Researcher: The target is a RelE/ParE family toxin of a type II toxin-antitoxin system from Hyphomicrobiales.

Target sequence: MPTRVEWHPGAFADLEELDPTVRQRVTDAVGRLRFLDDPKQRLLPYVETLKGYWKLRVGDYRVVCQLKRDAQGQLIVVINVVHRGEAYRSRSVRTIQRRSED

Starting minibinder: MSWEEFLEEVKKEFGKAFKEKSGVSPEEFAEMLRNDPELREAFEKLSEVAEKDPKFLKEAVNMIILILHAGSPSTLKKLFEYLVEKHKKEQ

Predicted complex (target, then binder):
Amino acid sequence: MPTRVEWHPGAFADLEELDPTVRQRVTDAVGRLRFLDDPKQRLLPYVETLKGYWKLRVGDYRVVCQLKRDAQGQLIVVINVVHRGEAYRSRSVRTIQRRSED
Amino acid sequence: MSWEEFLEEVKKEFGKAFKEKSGVSPEEFAEMLRNDPELREAFEKLSEVAEKDPKFLKEAVNMIILILHAGSPSTLKKLFEYLVEKHKKEQ
């Protein structure tokens, strides 16, 4: 079964705040995940307060994801796009956790 | 504006760039809409807004191209809804 990618609506807002060139690089990198046999070839796990979430590194940015399975197979949910080093700030952690509950 | 008329506007404004950037031709996108009533309904609402607002049209198509490349059909429905709601809030 192919890997699918879903985006939380808040991540659309995150994309729109990026410079157009960065936006394109981020979406290209996420799009490539769909064609990997195992997305963990590119995704790294977060630890501590973000344990259970995964990151895709794109330059100075991180695409924060969840990995799920549903009736159609493996699903990657893009939760947040954030500048490196900002994901662990309390506001960012709250945003990521809130979006994942949606 | 019907969604078919909206796609003709997309072909005029974007031409080959739509396929080149998204990996999906306008015709393939039309087929997705024909085969998915819920997606089509969400797109029709977006098309109605785009008819009245050329700036919104351009912004919406740019985001559609990105998500066609990086998402699934269910993400497209969420995107259409997001764009319409965002437009309403900014009015």
């Amino acid at each position: 079964m192919p890997t699918r990618v879903e985006w939380h609506p808040g991540a659309f807002a995150d994309l729109e705040e990026l410079d157009p060139t960065v936006r394109q690089r981020v979406t290209d990198a996420v799009g490539r995940l769909r064609f990997l046999d195992d997305p963990k070839q590119r995704l790294l796990p977060y630890v501590e307060t973000l344990k259970g979430y995964w990151k895709l590194r794109v330059g100075d940015y991180r695409v924060v994801c969840q990995l799920k399975r549903d009736a159609q197979g493996q699903l990657i949910v893009v939760i947040n796009v954030v500048h490196r080093g900002e994901a662990y700030r309390s506001r960012s952690v709250r945003t990521i956790q809130r979006r994942s509950e949606d | 504006m019907s969604w078919e008329e909206f796609l003709e506007e997309v072909k005029k404004e974007f031409g080959k760039a739509f396929k080149e950037k998204s990996g999906v031709s306008p015709e393939e996108f039309a087929e997705m809409l024909r085969n998915d009533p819920e997606l089509r309904e969400a797109f029709e609402k977006l098309s109605e807004v785009a008819e009245k607002d050329p700036k919104f049209l351009k912004e919406a198509v740019n985001m559609i191209i990105l998500i066609l490349h990086a998402g699934s059909p269910s993400t497209l429905k969420k995107l259409f809804e997001y764009l319409v709601e965002k437009h309403k809030k900014e009015q």

Modeller: Every structure and outcome here is a computed prediction, not a laboratory measurement.

Researcher: The first mutant is L79Y+Y82W. The binder's Leu79 and Tyr82 rest against the target's Phe12, and Tyr82 also touches Ala13 and hydrogen-bonds to Glu16. Is affinity likely to rise or fall?

Modeller: It is predicted to fall sharply. Both new rings reach the target's Phe12, but the bond to Glu16 disappears, and the binder's Met63 shifts off Phe12 and Glu16. The added bulk may crowd this patch. The starting design remains the baseline.

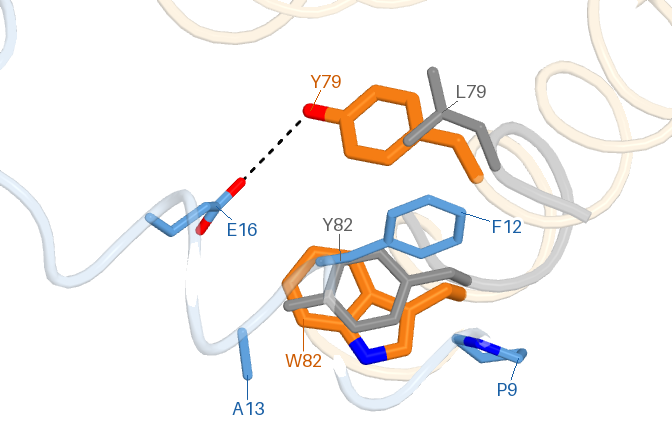
L79Y+Y82W near the target's Phe12, Ala13 and Glu16, with old side chains gray, new ones orange and target residues blue. Here and below, any dashes link polar atoms that lie close in one sampled model; the text goes by what most predictions agree on, which may be fewer bonds.

Researcher: Next is L66N+T75S. Leu66, in the binder's fourth helix, lies against the target's Arg23, Gln24 and Thr27. Thr75, in its fifth, hydrogen-bonds to the target's Val5–Trp7 strand and touches Trp7 and Phe12. Might this bind more poorly?

Modeller: No, it should bind better, and it becomes the baseline. Asn66 adds hydrogen bonds to the target's Gln24 and, through its backbone, Thr27. Ser75 gives up Phe12 but keeps the strand bonds. An amide may suit that polar patch better than leucine, though either mutation could be responsible.

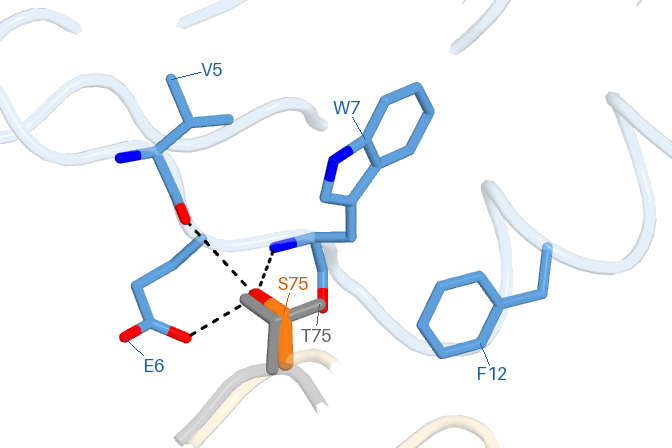
T75S beside the target's Val5, Glu6, Trp7 and Phe12.

Researcher: In E59R+H69K, the binder's Glu59 has no lasting contact, while His69 touches the target's Thr27, hydrogen-bonds to Asp28 and makes a backbone bond to Arg34. Does this do anything to binding?

Modeller: Yes, it is predicted to strengthen it. Arg59 forms a salt bridge with the target's Glu16, and Lys69 with Asp28. The binder's Asn62 also gains a hydrogen bond to the target's Arg23. Pairing positive side chains with these acids probably helps, and both mutations join the baseline.

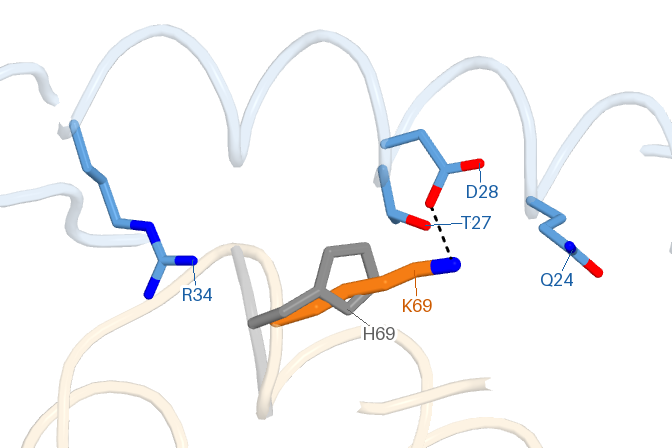
H69K with the target's Thr27, Asp28 and Arg34.

Researcher: R59N+L79F replaces the binder's arginine that bridges to the target's Glu16 and its leucine against Phe12. Tighter, looser or the same?

Modeller: Much looser in the prediction, so the baseline stands. Asn59 loses the salt bridge. Phe79 still meets the target's Phe12, but the binder's Met63 loses that ring and Ile67 loses the target's Trp7. Lost charge pairing and crowding are both plausible causes.

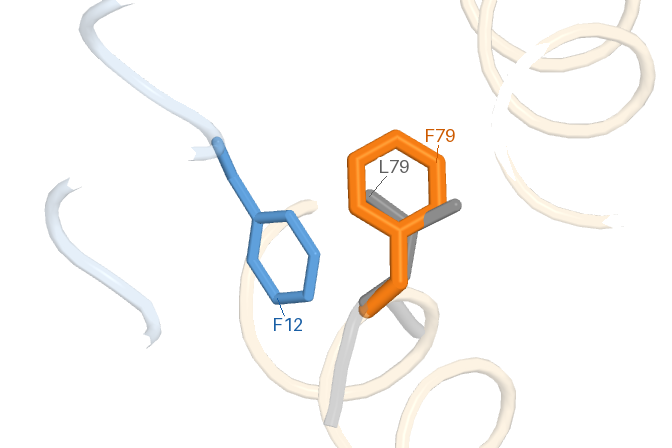
L79F next to the target's Phe12.

Researcher: Is I67M+L79I favourable or unfavourable? Both original binder residues touch the target's Phe12, and Ile67 also meets Trp7.

Modeller: It is predicted to be unfavourable and is set aside. The replacements keep those partners, yet the binder's Ser72 and Ser75 lose their hydrogen bonds to the target's Glu6. Reshaping the hydrophobic core may nudge the neighbouring polar contacts out of line.

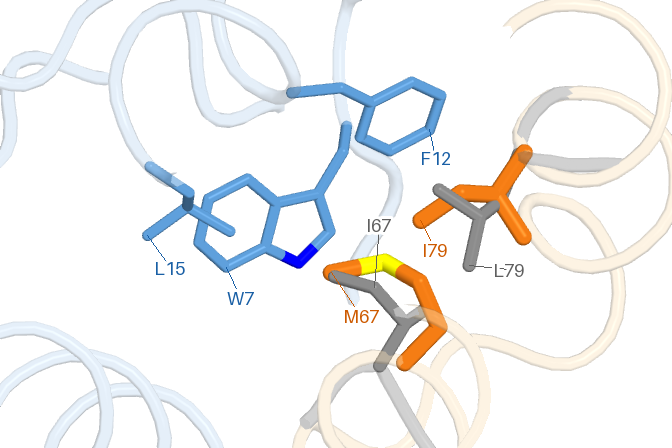
I67M+L79I near the target's Trp7, Phe12 and Leu15.

Researcher: Consider M63R+K69R. The binder's Met63 covers the target's Phe12, Leu15 and Glu16, while Lys69 contacts Thr27, Asp28 and Arg34. Is a gain or a loss likelier?

Modeller: A large loss is expected, so neither is kept. Arg63 pairs with the target's Glu16, but abandons Phe12 and Leu15 and sits near the like-charged Arg23. The binder's Arg59 loses its own bridge, and Arg69 retains only the target's Asp28. Putting charge into a hydrophobic site is probably costly.

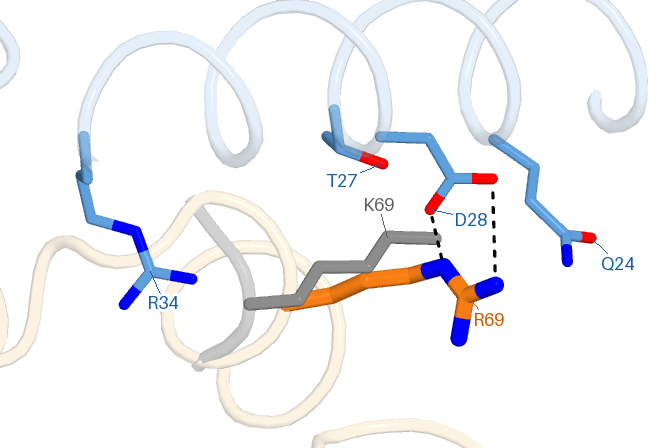
K69R with the target's Thr27, Asp28 and Arg34.

Researcher: K21A+K69E changes Lys21, in the binder's first helix, which grazes the target's Gln24, and Lys69, the partner of the target's Asp28. Should we expect poorer binding?

Modeller: Yes, poorer binding is expected, and the baseline holds. Ala21 makes no steady contact. Glu69 hydrogen-bonds to the target's Thr27, but puts a negative charge beside Asp28, so repulsion is a likely contributor.

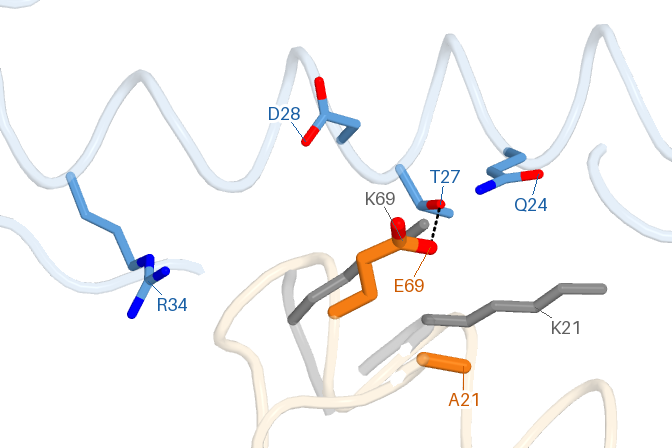
K21A+K69E near the target's Gln24, Thr27, Asp28 and Arg34.

Researcher: What about K21N+S74G? The binder's Lys21 and Ser74 only brush the target's Gln24 and Glu6, respectively. Any effect?

Modeller: Not really; it is modelled as neutral and is not adopted. Asn21 gains a hydrogen bond to the target's Gln24, while Gly74 remains marginal. These edge positions seem to matter little.

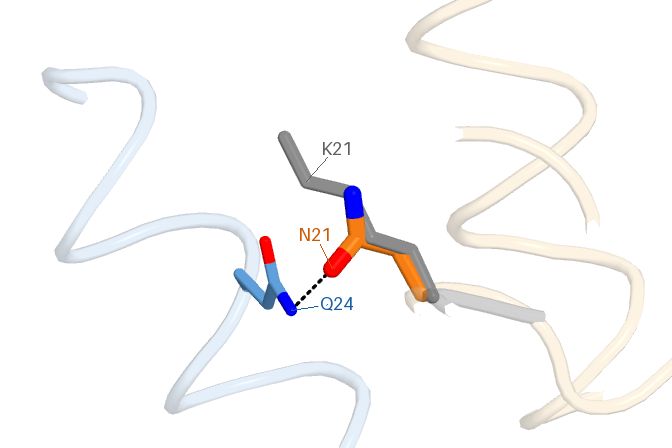
K21N beside the target's Gln24.

Researcher: Now A70S+S74E. The binder's Ala70 nestles among the target's Trp7, Thr27 and Val30, with a backbone bond to Trp7, and Ser74 skims Glu6. Your verdict?

Modeller: Predicted binding is about the same, so the baseline stays. Ser70 keeps those contacts and adds a hydrogen bond to the target's Trp7, while Glu74 remains peripheral. The binder's Lys86 loses its salt bridge to the target's Glu16. Serine is apparently small enough to fit.

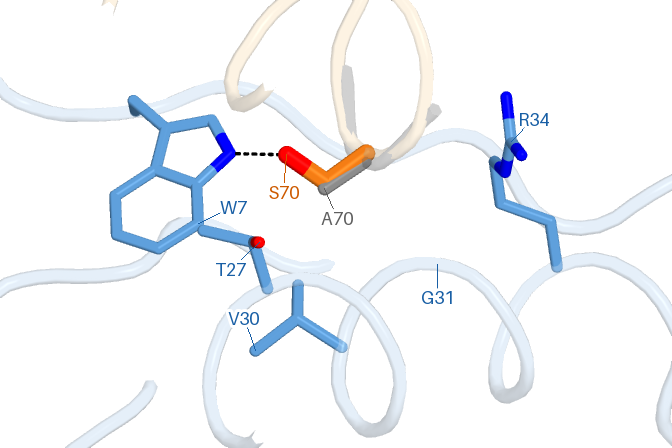
A70S among the target's Trp7, Thr27 and Val30.

Researcher: In N66Y+G71F, the binder's Asn66 touches the target's Arg23 and hydrogen-bonds to Thr27. Gly71, in the loop between the binder's fourth and fifth helices, lightly contacts the target's Val5, Trp7 and Arg34. Favourable or not?

Modeller: Strongly unfavourable by prediction, and it is dropped. Phe71 reaches the target's Gly31, Arg34 and Phe35, but Tyr66 loses the bond to Thr27. The binder's Asn62 and Lys69 also lose their bonds to the target's Arg23 and Arg34. The rings may disrupt the polar network, or the loop may need glycine's flexibility.

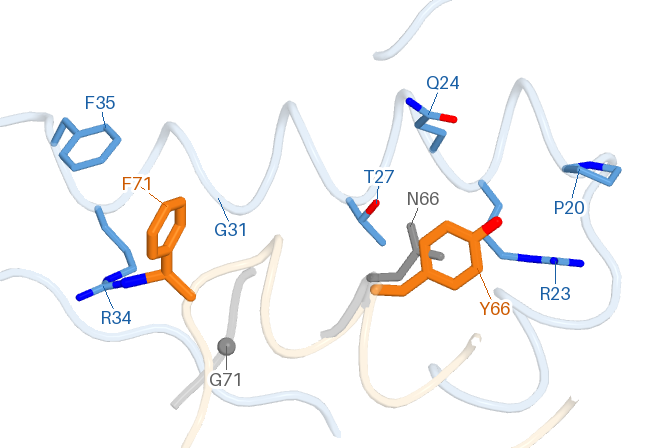
N66Y+G71F near the target's Arg23, Thr27, Arg34 and Phe35.

Researcher: L68V+K69H alters the binder's Leu68, just within reach of the target's Arg34, and Lys69, which bridges to Asp28. Does it gain or lose affinity?

Modeller: Likely neither; predicted affinity holds, and so does the baseline. Val68 has no steady contact, and His69 hydrogen-bonds to the target's Asp28 and keeps the backbone bond to Arg34. That hints that Arg59 supplied much of the earlier gain, although L68V clouds the comparison.

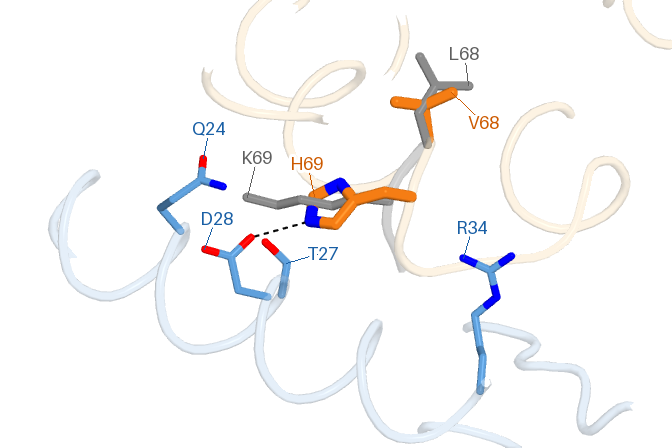
L68V+K69H near the target's Thr27, Asp28 and Arg34.

Researcher: A70E+L79E replaces the binder's alanine against the target's Trp7, Thr27 and Val30, and its leucine against Phe12. Might binding be poorer?

Modeller: Yes, far poorer binding is expected, and the mutant is discarded. The binder adopts a different pose, with Glu70 only grazing the target's Arg57 and Glu79 making no lasting contact. Burying acids against hydrophobic side chains probably costs too much.

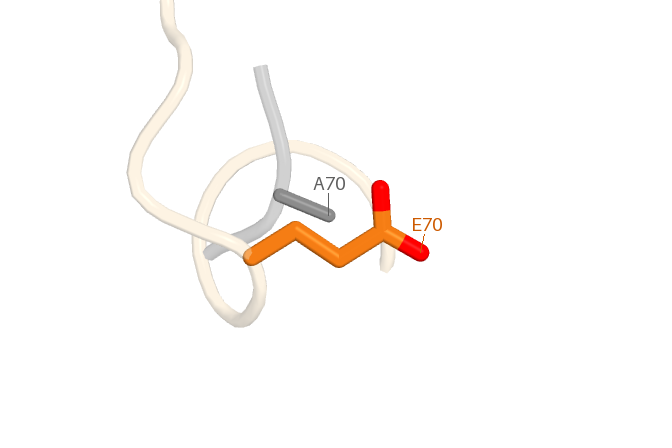
A70E, with the old binder laid onto the new pose and no target residue close enough to draw.

Researcher: Does I67S+L79Q change anything? The binder's Ile67 and Leu79 share the target's Phe12, and Ile67 also touches Trp7.

Modeller: Yes, it greatly weakens predicted binding and is not kept. No reliable binding arrangement emerges, so new contacts cannot be assigned. Polar replacements presumably remove the hydrophobic surface those target rings need.

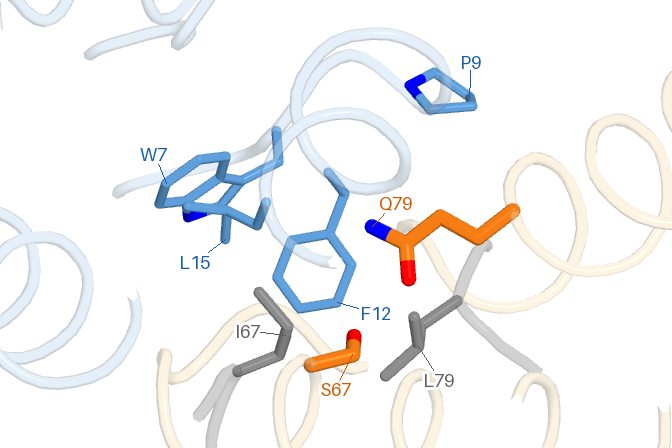
I67S+L79Q with the target's Trp7, Phe12 and Leu15.

Researcher: K69R+Y82W changes the binder's lysine at the target's Thr27, Asp28 and Arg34, and its tyrosine at Phe12, Ala13 and Glu16. Tighter, looser or unchanged?

Modeller: Looser in the model, leaving the baseline in place. Arg69 keeps the salt bridge but loses the target's Thr27, and Trp82 lacks the hydrogen bond to Glu16. Either could matter. The milder loss suggests that L79Y and M63R added harm when they accompanied these mutations earlier.

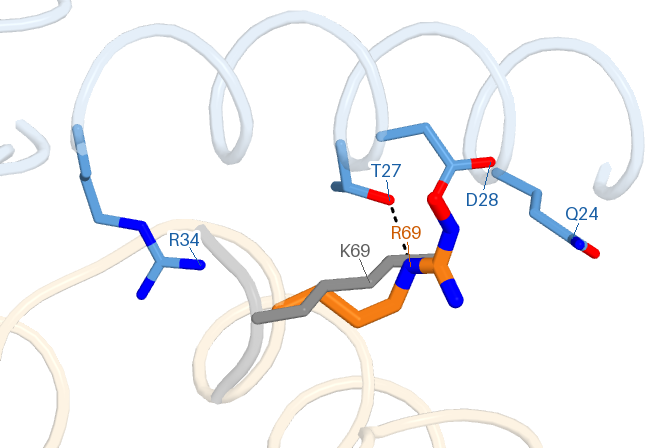
K69R beside the target's Thr27, Asp28 and Arg34.

Researcher: Is M63F+L68M favourable? The binder's Met63 spans the target's Phe12, Leu15 and Glu16, and Leu68 skirts Arg34.

Modeller: It is computed to be unfavourable and is left behind. Both replacements keep the same partners, but the binder's Asn62 and Asn66 lose the target's Arg23. A rigid ring may fit less well than flexible methionine, though the contacts do not settle it.

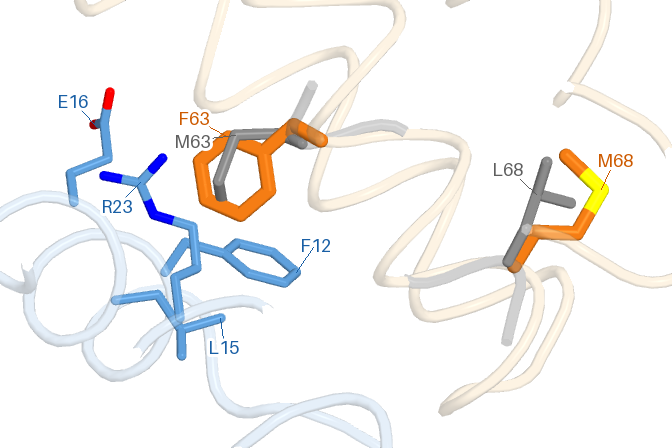
M63F+L68M near the target's Phe12, Leu15, Glu16 and Arg23.

Researcher: Take A70K+Y82S. The binder's Ala70 sits against the target's Trp7, Thr27 and Val30, and Tyr82 against Phe12, Ala13 and Glu16. Which way does affinity go?

Modeller: It is predicted to drop steeply, with no dependable placement of the binder, so the baseline remains. Lysine is probably too long and charged for that niche, while serine removes a broad aromatic surface.

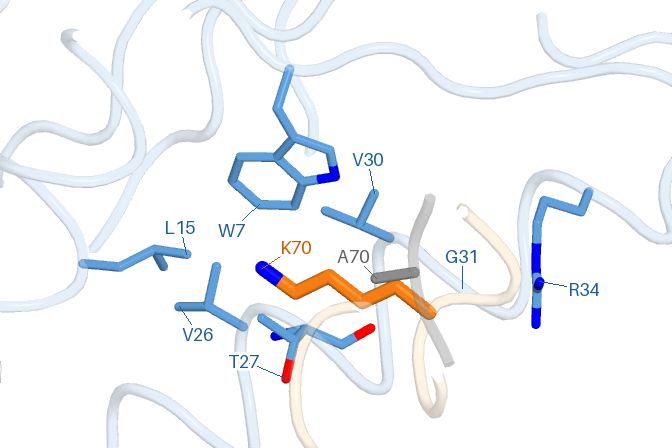
A70K laid onto the earlier design's pose, among the target's Trp7, Thr27 and Val30.

Researcher: A70L+Y82W changes those same binder residues, with the same starting contacts. Would you expect weaker binding?

Modeller: Yes, much weaker binding is expected, and it is not adopted. Leu70 touches the target's Trp7 and Val30, but its backbone bond moves from Trp7 to Arg34, and the binder's Ser72 loses its backbone pairing with the target's Val5. Trp82 reaches the target's Pro9 but again lacks the Glu16 bond. Since Y82W cost less alongside K69R, leucine probably overfills the site.

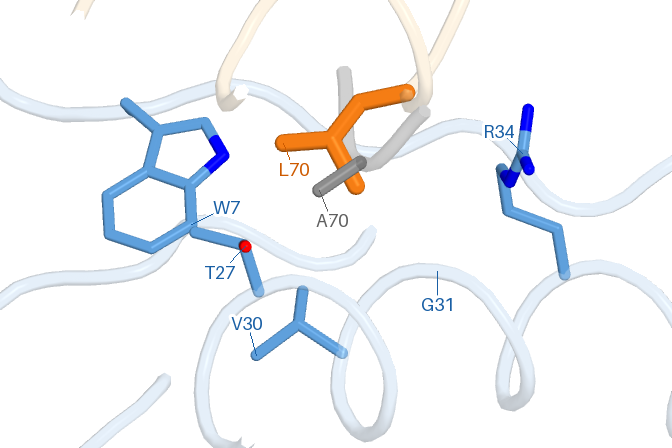
A70L among the target's Trp7, Val30 and Arg34.

Researcher: Which design is best overall, and what does this target want?

Modeller: The best carries E59R+L66N+H69K+T75S. It is predicted to bind far better than the start, with a confidently modelled interface.

Final sequence: MSWEEFLEEVKKEFGKAFKEKSGVSPEEFAEMLRNDPELREAFEKLSEVAEKDPKFLKRAVNMIINILKAGSPSSLKKLFEYLVEKHKKEQ

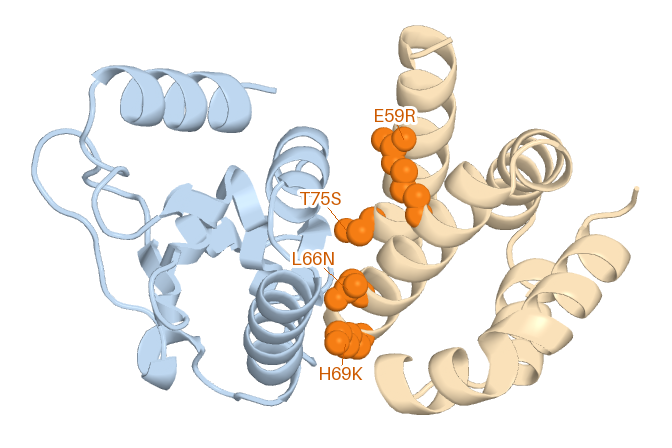
The whole final complex, with the target pale blue, the binder pale orange and side chains that differ from the start as orange spheres.

Modeller: Mutations came in pairs, so individual preferences are inferences. The predictions favor a closely fitted hydrophobic core of binder Met63, Ile67, Leu79 and Tyr82 around the target's Trp7 and Phe12, with a small residue, alanine or serine, at binder position 70.

Around that core, they favor polar partners. The binder's Arg59 and the hydroxyl of Tyr82 meet the target's Glu16, and lysine or histidine at binder position 69 meets Asp28. The binder's Asn62 and Asn66 engage the target's Arg23 and Thr27, while its Ser72 and Ser75 hydrogen-bond to the target's Val5–Trp7 strand. Binder positions 21 and 74 look tolerant.

The predictions argue against charged or strongly polar replacements in the core, larger rings there, bulk at binder positions 66, 70 and 71, and arginine or an acid at 69. Even conservative core swaps can cost predicted affinity, and an extra contact does not guarantee a gain.